The target is a tetratricopeptide repeat protein from Vibrio: MKRALSNKHQFWALHVVATSKQYIGDYDEATSVFIQSQAFATELYLSFSYQHLGKLYVEQGRLKEAESLFNTALNIRKKYDKPLLKASTLKALEGLNALREHGTRSADEP

The starting binder is a nanobody (VHH): QVQLQESGGGLVQPGGSLRLSCAASGTTVGKTNMGWYRQAPGKERELVASIVVLGVKLYAESVEGRFTISRDNVKNTLYLQMNSLKPEDTAMYYCRDQNTQSWGQGTQVTVSS

Predicted complex (target, then binder):
Amino acid sequence: MKRALSNKHQFWALHVVATSKQYIGDYDEATSVFIQSQAFATELYLSFSYQHLGKLYVEQGRLKEAESLFNTALNIRKKYDKPLLKASTLKALEGLNALREHGTRSADEP
Amino acid sequence: QVQLQESGGGLVQPGGSLRLSCAASGTTVGKTNMGWYRQAPGKERELVASIVVLGVKLYAESVEGRFTISRDNVKNTLYLQMNSLKPEDTAMYYCRDQNTQSWGQGTQVTVSS
């Protein structure tokens, strides 16, 4: 007899798979699994999915989209008053802004 | 109270198209993260597509290139355009406000020859 995993269990199982894929550089599969995890996420847990999707988009050079995903995660983390999670997202945004400044400094505005 | 009402489901042949609508009240579609989810009998619920407030769209790999999520902020409505439908797309489709975690009642999509 099979038992259904709880939503919390399913979310974190997928999250572990996705972070493992991200670590070995399998960005397409990591993206797919982070998106898949949203089916089992509460709002706070969605902030983890959006944060990691943002990181993956940075690695792919999709910086405007990454900023939107980090801001989505940040707004959730502010709502739930999670200071350590907020700090993590703010640090990611700082890193992103530094990349955009250096990456666009020698080019005209699009 | 947040209310989400899906429509546009139905029976369609493989290769066909459907457009799902989710009319929202008690929430503003353009100011919340929204998603389309589906669940086939005996299977786990899965995300089909989501759109964040700032407009980034995310798709399950199985539907990318065939489905398009969009919203009309004037009509306060979320859409899912479903093209090149396959029998594997057969499921109950749900609209969700991810911020309030509110769900609609669902609309059935059946892809069968």
């Amino acid at each position: 007899m099979k038992r259904a995993l709880s939503n919390k269990h399913q979310f974190w199982a997928l999250h572990v798979v996705a972070t493992s894929k991200q670590y070995i550089g399998d960005y397409d599969e990591a993206t797919s699994v982070f998106i898949q995890s949203q089916a089992f996420a509460t709002e706070l847990y969605l902030s983890f999915s959006y944060q990691h999707l943002g990181k993956l988009y940075v690695e792919q050079g999709r910086l405007k989209e990454a900023e939107s995903l980090f801001n989505t995660a940040l707004n959730i983390r502010k709502k739930y008053d999670k200071p350590l999670l907020k700090a993590s997202t703010l640090k990611a945004l700082e890193g992103l802004n530094a990349l955009r400044e250096h990456g666009t400094r020698s080019a005209d505005e699009p | 109270q947040v209310q989400l009402q899906e429509s546009g489901g139905g029976l369609v042949q493989p290769g066909g198209s459907l457009r799902l609508s989710c009319a929202a009240s008690g929430t503003t579609v353009g100011k919340t993260n929204m998603g389309w989810y589906r669940q086939a009998p005996g299977k786990e619920r899965e995300l089909v597509a989501s759109i964040v407030v700032l407009g980034v769209k995310l798709y399950a790999e199985s539907v990318e290139g065939r489905f398009t999520i969009s919203r009309d902020n004037v009509k306060n409505t979320l859409y899912l355009q479903m093209n090149s439908l396959k029998p594997e797309d057969t499921a109950m489709y749900y609209c969700r406000d991810q911020n309030t975690q509110s769900w609609g009642q669902g609309t059935q999509v059946t892809v069968s020859s």

The site is a mostly helical surface. The binder's CDR2 lies across target Ile35, Tyr50 and the stretch from Glu65 to Thr72, while CDR3 meets the loop at target Ala41 and Thr42 and the nearby Glu43 and Leu46. Both CDRs hydrogen-bond to target Gln38, and framework residues cover target Ala39 and Phe40. Numbering is sequential along each chain, not an antibody scheme. The structures here are models, so every effect on binding is a prediction rather than a measurement.

The first variant pairs Leu58→Pro with Tyr59→Phe in CDR2, and the modelled interaction gets much weaker than in the starting design. Binder Leu58 rests against target Ile35 and Tyr50, whereas binder Tyr59 only grazes Ile35. The variant has no reliable bound pose. Proline may remove packing and distort the strand, though the two mutations are not separated.

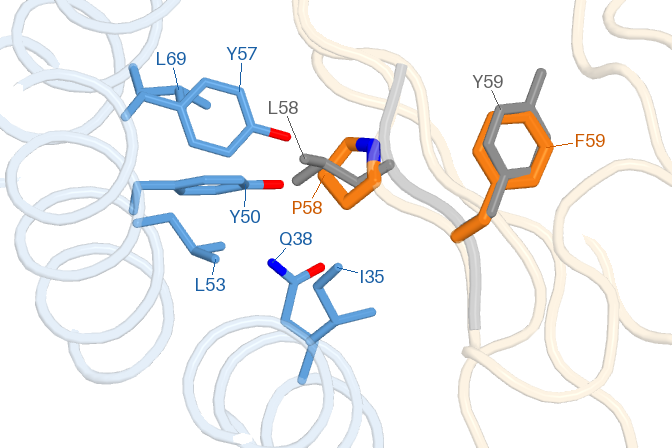
Leu58→Pro and Tyr59→Phe overlaid on the starting pose near target Ile35 and Tyr50, with old side chains gray, new ones orange and target residues blue. These views use one predicted model apiece and draw its polar contacts as dashes; the text goes by what most predictions agree on, which may be fewer bonds.

Asn99→Asp, alone in CDR3, is expected to hurt badly. The asparagine sits against target Glu43, and with aspartate the model no longer places the binder convincingly. The two side chains are nearly the same shape, so repulsion between neighboring carboxylates is the likely cause.

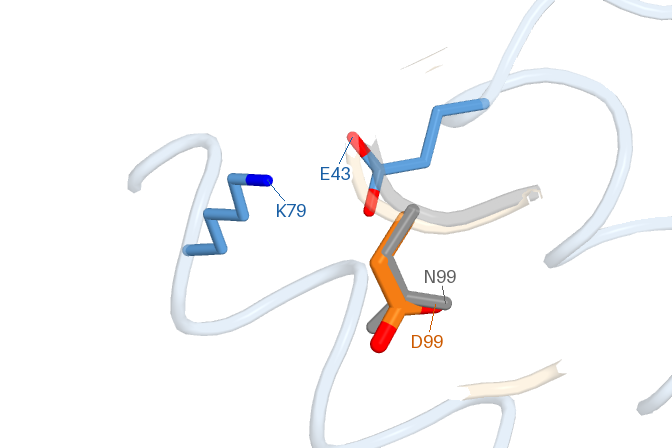
Asn99→Asp with target Glu43 and Lys79.

With Ser50→Trp and Val56→Arg in CDR2 and Gln98→Val and Gln101→Ser in CDR3, the modelled interaction gets far weaker. In the baseline, binder Ser50 and Gln98 both hydrogen-bond to target Gln38, binder Val56 touches target Glu65 and Leu69, and binder Gln101 meets target Thr42 and Glu43. No dependable complex emerges afterward. Replacing both partners of Gln38 is a plausible problem, but any of the mutations could contribute.

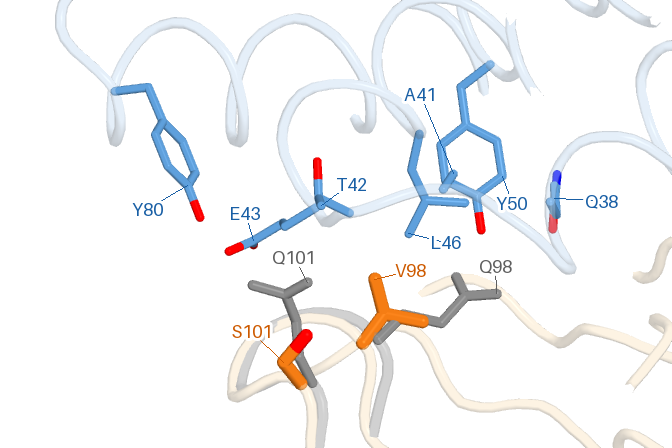
Gln98→Val and Gln101→Ser superimposed on the baseline pose, with target Gln38, Thr42, Glu43 and Tyr50.

Asn33→Ser in CDR1 with Val52→Asn in CDR2 is expected to hurt greatly. Binder Val52 lies against target Tyr50 and Thr72, which binder Asn33 only brushes, and the variant's placement is uncertain. An amide at 52 may be costly to bury where a small hydrocarbon side chain fits.

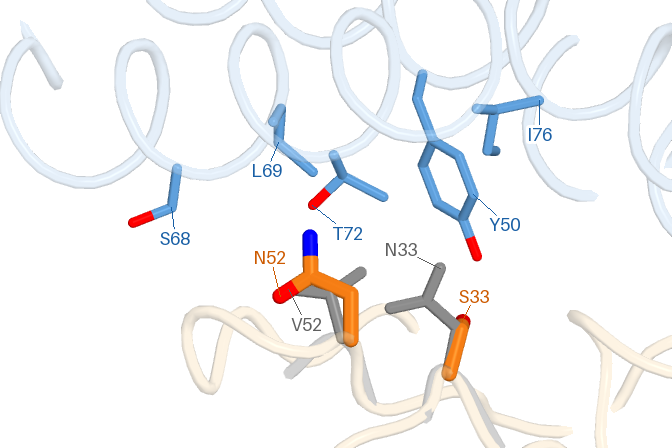
Val52→Asn and Asn33→Ser overlaid on the baseline pose near target Tyr50, Thr72 and Ile76.

Combining Ser50→Lys, Val56→Ile and Tyr59→Arg in CDR2 with Asn99→Ser in CDR3 makes the modelled interaction much weaker. The original residues contact target Gln38, Leu69, Ile35 (faintly) and Glu43, respectively, and there is no trustworthy pose from which to read new contacts. A long, charged lysine in place of the compact hydrogen-bonding serine is one suspect among several.

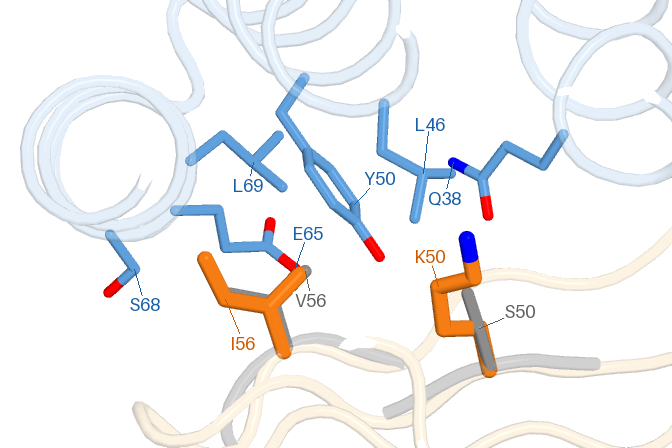
Val56→Ile and Ser50→Lys set on the baseline pose, with target Gln38, Tyr50, Glu65 and Leu69.

Gly30→Ser in CDR1, together with Val52→Thr, Val53→Ser and Tyr59→Ile in CDR2, is expected to help. Binder Thr52 keeps valine's branched shape and its contact with target Tyr50, but no longer packs against target Thr72, which the new Ser53 now grazes. Position 30 still makes no steady contact, and 59 remains marginal.

Elsewhere, binder Asn33 settles against target Tyr50, binder Tyr37 bonds to the backbone of target Gln38, and binder Leu54 reaches target Asn71, while binder Val56 leaves target Glu65. This suggests a small reseating of the interface, for which no single mutation can take credit. All four enter the baseline.

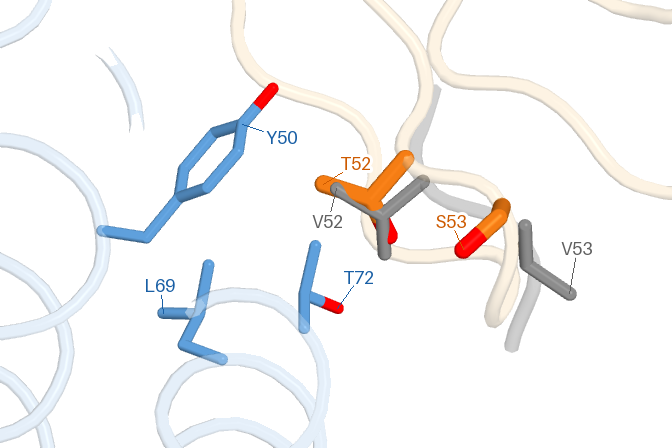
Val52→Thr and Val53→Ser with target Tyr50, Leu69 and Thr72.

On that background, Leu54→Gly in CDR2 and Gln98→Tyr in CDR3 make the modelled interaction stronger. Glycine gives up leucine's packing against target Ser68 and Asn71 and merely skims that helix. At 98, glutamine's hydrogen bonds to target Gln38 and Tyr50 give way to one from tyrosine to the Gln38 backbone, with packing against target Leu46 retained. Binder Asn99 loses a hydrogen bond to target Glu43, and binder Gln101 leaves target Thr42. The rigid ring may fill this spot better, though glycine could also relax CDR2. Both mutations are carried forward.

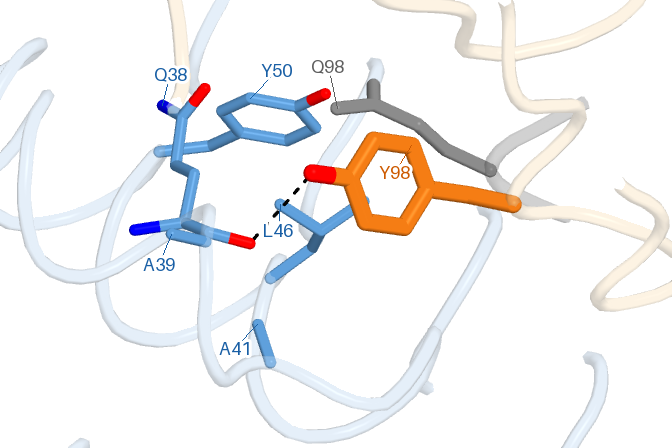
Gln98→Tyr among target Gln38, Ala39, Ala41, Leu46 and Tyr50.

Leu58→Arg with Asn99→Ser is expected to hurt severely. In the current baseline, binder Leu58 sits among target Ile35, Tyr50 and Leu53, and binder Asn99 hydrogen-bonds to target Lys79. The variant cannot be docked with confidence. Arginine would bring charge into a greasy patch, and serine may be too short to reach the lysine.

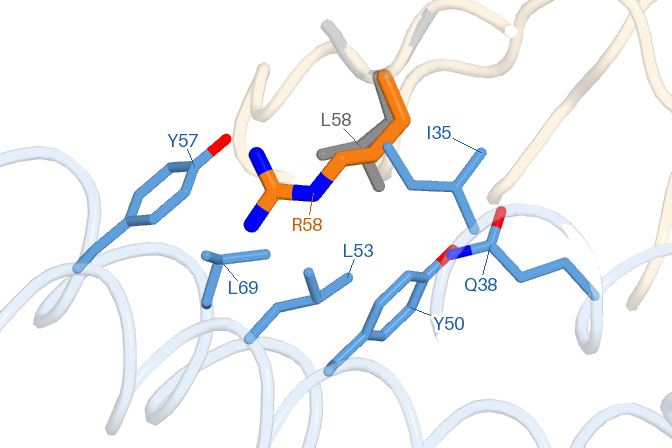
Leu58→Arg overlaid on the baseline pose beside target Ile35, Tyr50 and Leu53.

When Ser50→Ile is made by itself, the modelled interaction gets far weaker. Serine's hydroxyl bonds to target Gln38, and with isoleucine no credible pose remains. This isolates position 50 as sensitive, probably because the bulkier side chain both removes that bond and crowds the middle of the interface.

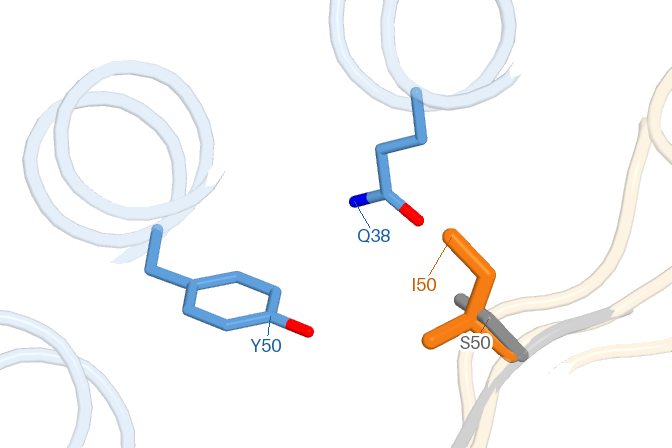
Ser50→Ile superimposed on the baseline pose, with target Gln38 and Tyr50.

Gly54→Ile is expected to hurt a great deal. Glycine makes only glancing contact with target Ser68 and Thr72, yet isoleucine leaves the binding mode unresolved. Size alone is a poor explanation, since leucine fits here in earlier baselines. The CDR2 turn may instead tolerate branching at the beta carbon poorly.

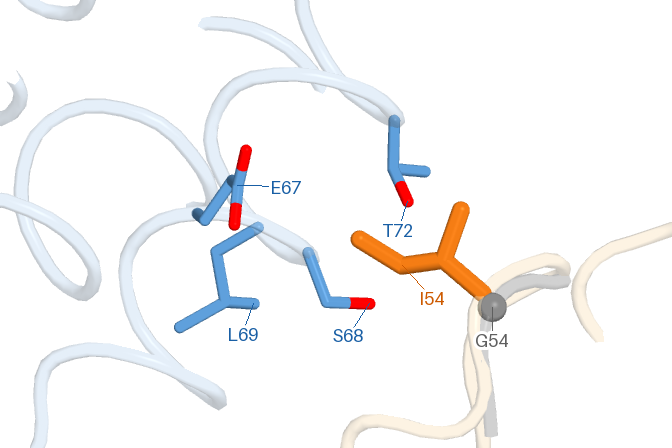
Gly54→Ile set on the baseline pose near target Ser68, Leu69 and Thr72.

Ile59→Tyr restores the starting residue, and the modelled interaction gets stronger. Either side chain only brushes target Ile35, and neighboring binder Leu58 loses its contact with target Tyr50, so the contacts do not explain the gain. The earlier four-mutation variant may have improved in spite of its isoleucine. Tyr59 joins the baseline.

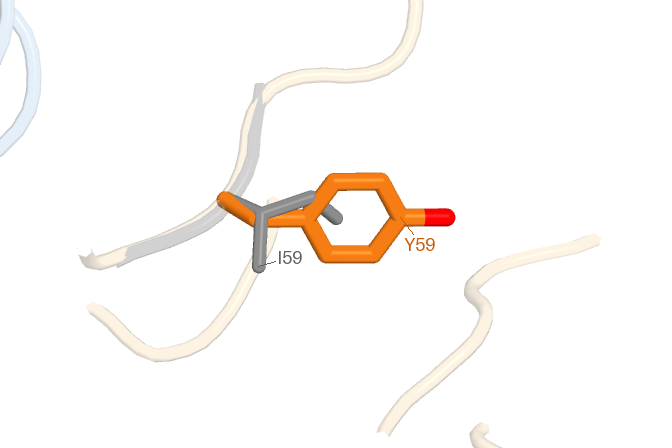
Ile59→Tyr on the binder, with no target residue close enough to be drawn.

Thr52→Leu and Leu58→Thr, both in CDR2, weaken the modelled interaction sharply. Binder Thr52 leans on target Tyr50 and binder Leu58 on target Ile35 and Leu53, and exchanging them yields no well-defined complex. Leucine may be too large for the first site, threonine too short and polar for the second, or both.

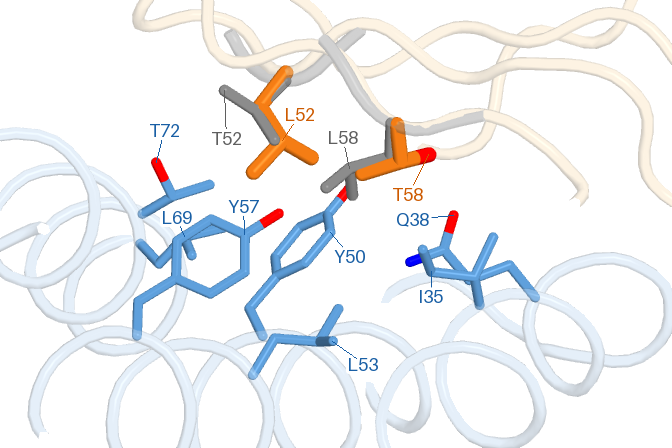
Leu58→Thr and Thr52→Leu overlaid on the baseline pose, with target Ile35, Tyr50, Leu53 and Thr72.

In CDR1, Asn33→His is expected to hurt substantially. Histidine keeps asparagine's contacts with target Leu46 and Tyr50 and adds target Ile76, so lost packing is not the evident cause. The ring may fit awkwardly or bury a polar nitrogen without a partner. Touching more of the target need not mean fitting it better.

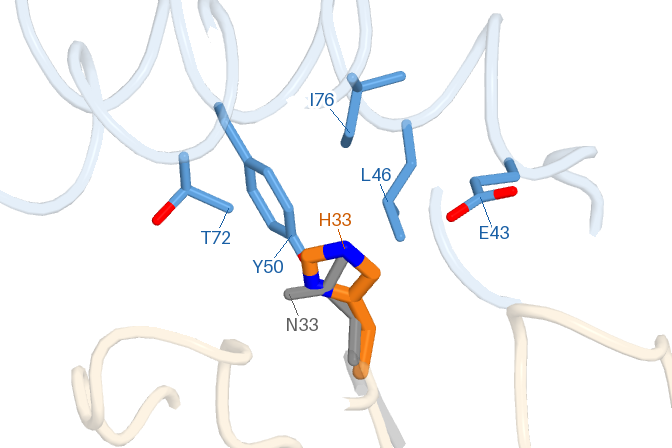
Asn33→His with target Leu46, Tyr50 and Ile76.

With Asn33→Ser and Leu58→Phe, the modelled interaction gets weaker. Serine trades packing against target Leu46 and Tyr50 for a hydrogen bond to Tyr50. Phenylalanine retains target Ile35 and Leu53 and extends to Tyr50, Tyr57 and Leu69, while binder Tyr37 gains a bond to the backbone of target Ala39. The patch can apparently accommodate a ring, but strain there or lost packing at 33 may outweigh the additions.

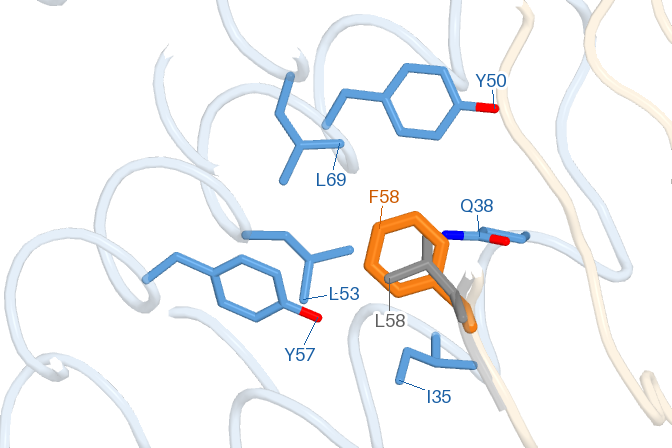
Leu58→Phe among target Ile35, Tyr50, Leu53, Tyr57 and Leu69.

Val56→Leu plus the reversion Tyr98→Gln is expected to hurt markedly. Leucine keeps target Leu69 and adds Glu65. Glutamine stays against target Leu46 and recovers its bonds to target Gln38 and Tyr50, but lacks tyrosine's packing and backbone bond at Gln38. Binder Asn33 also loses target Tyr50, although binder Glu44 gains target Phe40 and binder Asn99 bonds to target Glu43. The result fits a preference for tyrosine at 98, without excluding a cost at 56.

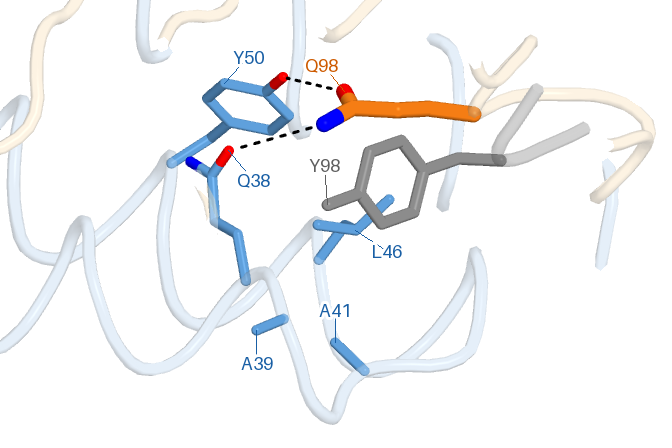
Tyr98→Gln with target Gln38, Leu46 and Tyr50.

Asn33→Lys on its own leaves the modelled interaction far weaker. Asparagine nestles against target Leu46 and Tyr50, whereas the lysine variant finds no settled position. A long, charged side chain probably suits this partly hydrophobic space poorly, even with target Glu43 nearby.

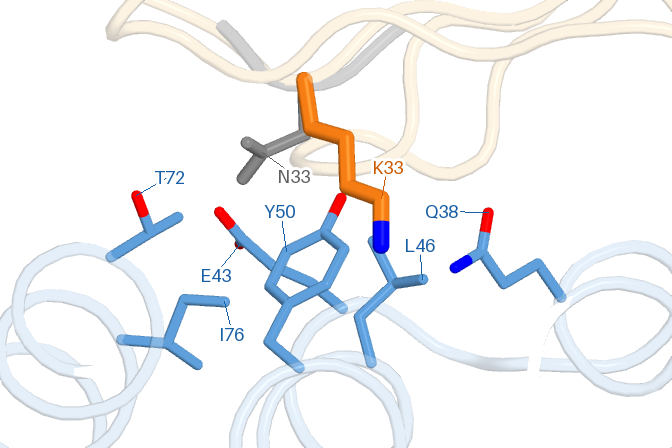
Asn33→Lys superimposed on the baseline pose near target Glu43, Leu46 and Tyr50.

Thr52→Ser in CDR2 and Arg96→Lys in CDR3 are expected to make little difference. Serine still meets target Tyr50, and lysine preserves arginine's hydrogen bond to the backbone of target Ala41. Binder Val56 and Asn99 pick up contacts with target Glu65 and Glu43, respectively. Each replacement seems to conserve the chemistry that matters, a small side chain at 52 and a long donor at 96. The baseline stays as it is.

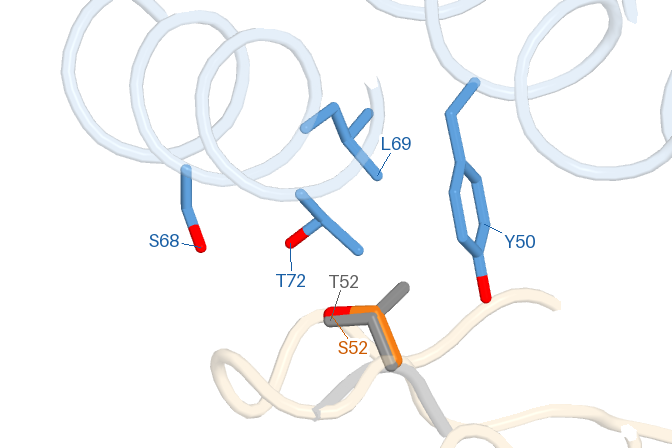
Thr52→Ser with target Tyr50, Ser68, Leu69 and Thr72.

After Asn33→Arg and Ser53→Gly, the modelled interaction gets much weaker. Binder Asn33 lies against target Leu46 and Tyr50, binder Ser53 just reaches target Thr72, and the variant has no reliable placement. Given the histidine and lysine results, arginine is the likelier cause, though glycine could also loosen CDR2.

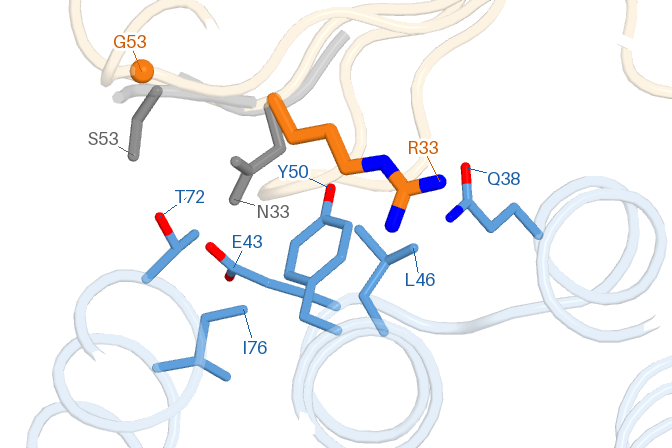
Asn33→Arg and Ser53→Gly set on the baseline pose, with target Leu46, Tyr50 and Thr72.

Tyr98→Thr is expected to hurt heavily. Tyrosine packs against target Gln38 and Leu46 and bonds to the Gln38 backbone, while threonine only skims target Glu43 and Leu46. Both carry a hydroxyl, so this single mutation suggests that the ring's reach and surface are what count.

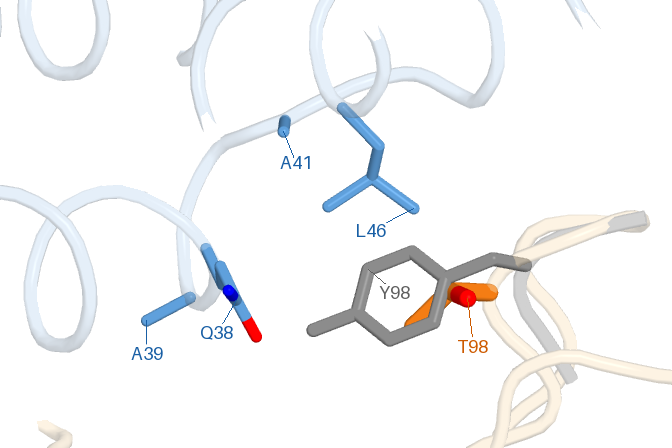
Tyr98→Thr with target Gln38, Ala39, Ala41 and Leu46.

The best design is therefore the baseline reached by restoring Tyr59. It differs from the start by Gly30→Ser, Val52→Thr, Val53→Ser, Leu54→Gly and Gln98→Tyr. Its modelled interaction is far stronger than the starting one, and its interface is predicted with confidence.

Its sequence is: QVQLQESGGGLVQPGGSLRLSCAASGTTVSKTNMGWYRQAPGKERELVASITSGGVKLYAESVEGRFTISRDNVKNTLYLQMNSLKPEDTAMYYCRDYNTQSWGQGTQVTVSS

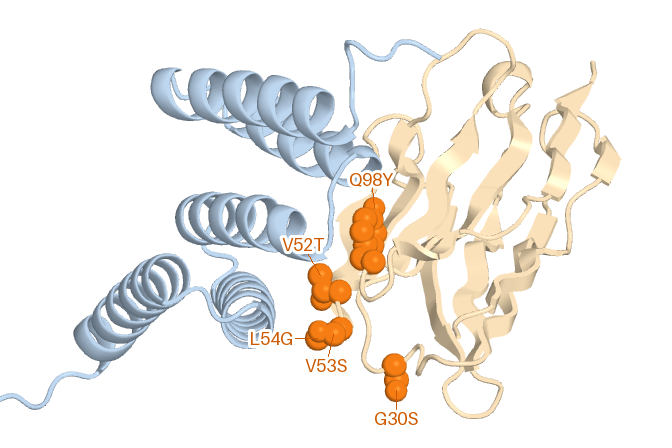
The whole final complex, with the target pale blue, the binder pale orange and the side chains that differ from the start as orange spheres.

The predictions favor a binder that fits closely around target Gln38, Leu46 and Tyr50. That means tyrosine at binder position 98 to pack and reach the backbone, a small hydrogen-bonding serine at 50, a compact neutral asparagine at 33, and threonine or serine at 52. Alongside, aliphatic binder residues cover the hydrophobic surface, with Leu47 and Leu58 on target Ile35, Leu58 also on target Leu53, and Val56 on target Leu69. Polar contacts complete the interface: binder Arg45 with target Asn7, arginine or lysine at binder 96 with the backbone of target Ala41, and binder Asn99 with target Lys79. Binder Arg45 and Leu47 are never varied, so their roles rest on the modelled contacts alone. Tyrosine is preferred to isoleucine at 59 despite scarcely meeting the target.

Single mutations in the binder argue against histidine or lysine at 33, isoleucine at 50 or 54, a short threonine at 98 and a negative charge at 99. Proline, arginine and threonine at 58 also look unfavorable, though each appears only alongside another mutation. On this surface, the models reward side chains of matching size and polarity more than they reward additional contacts.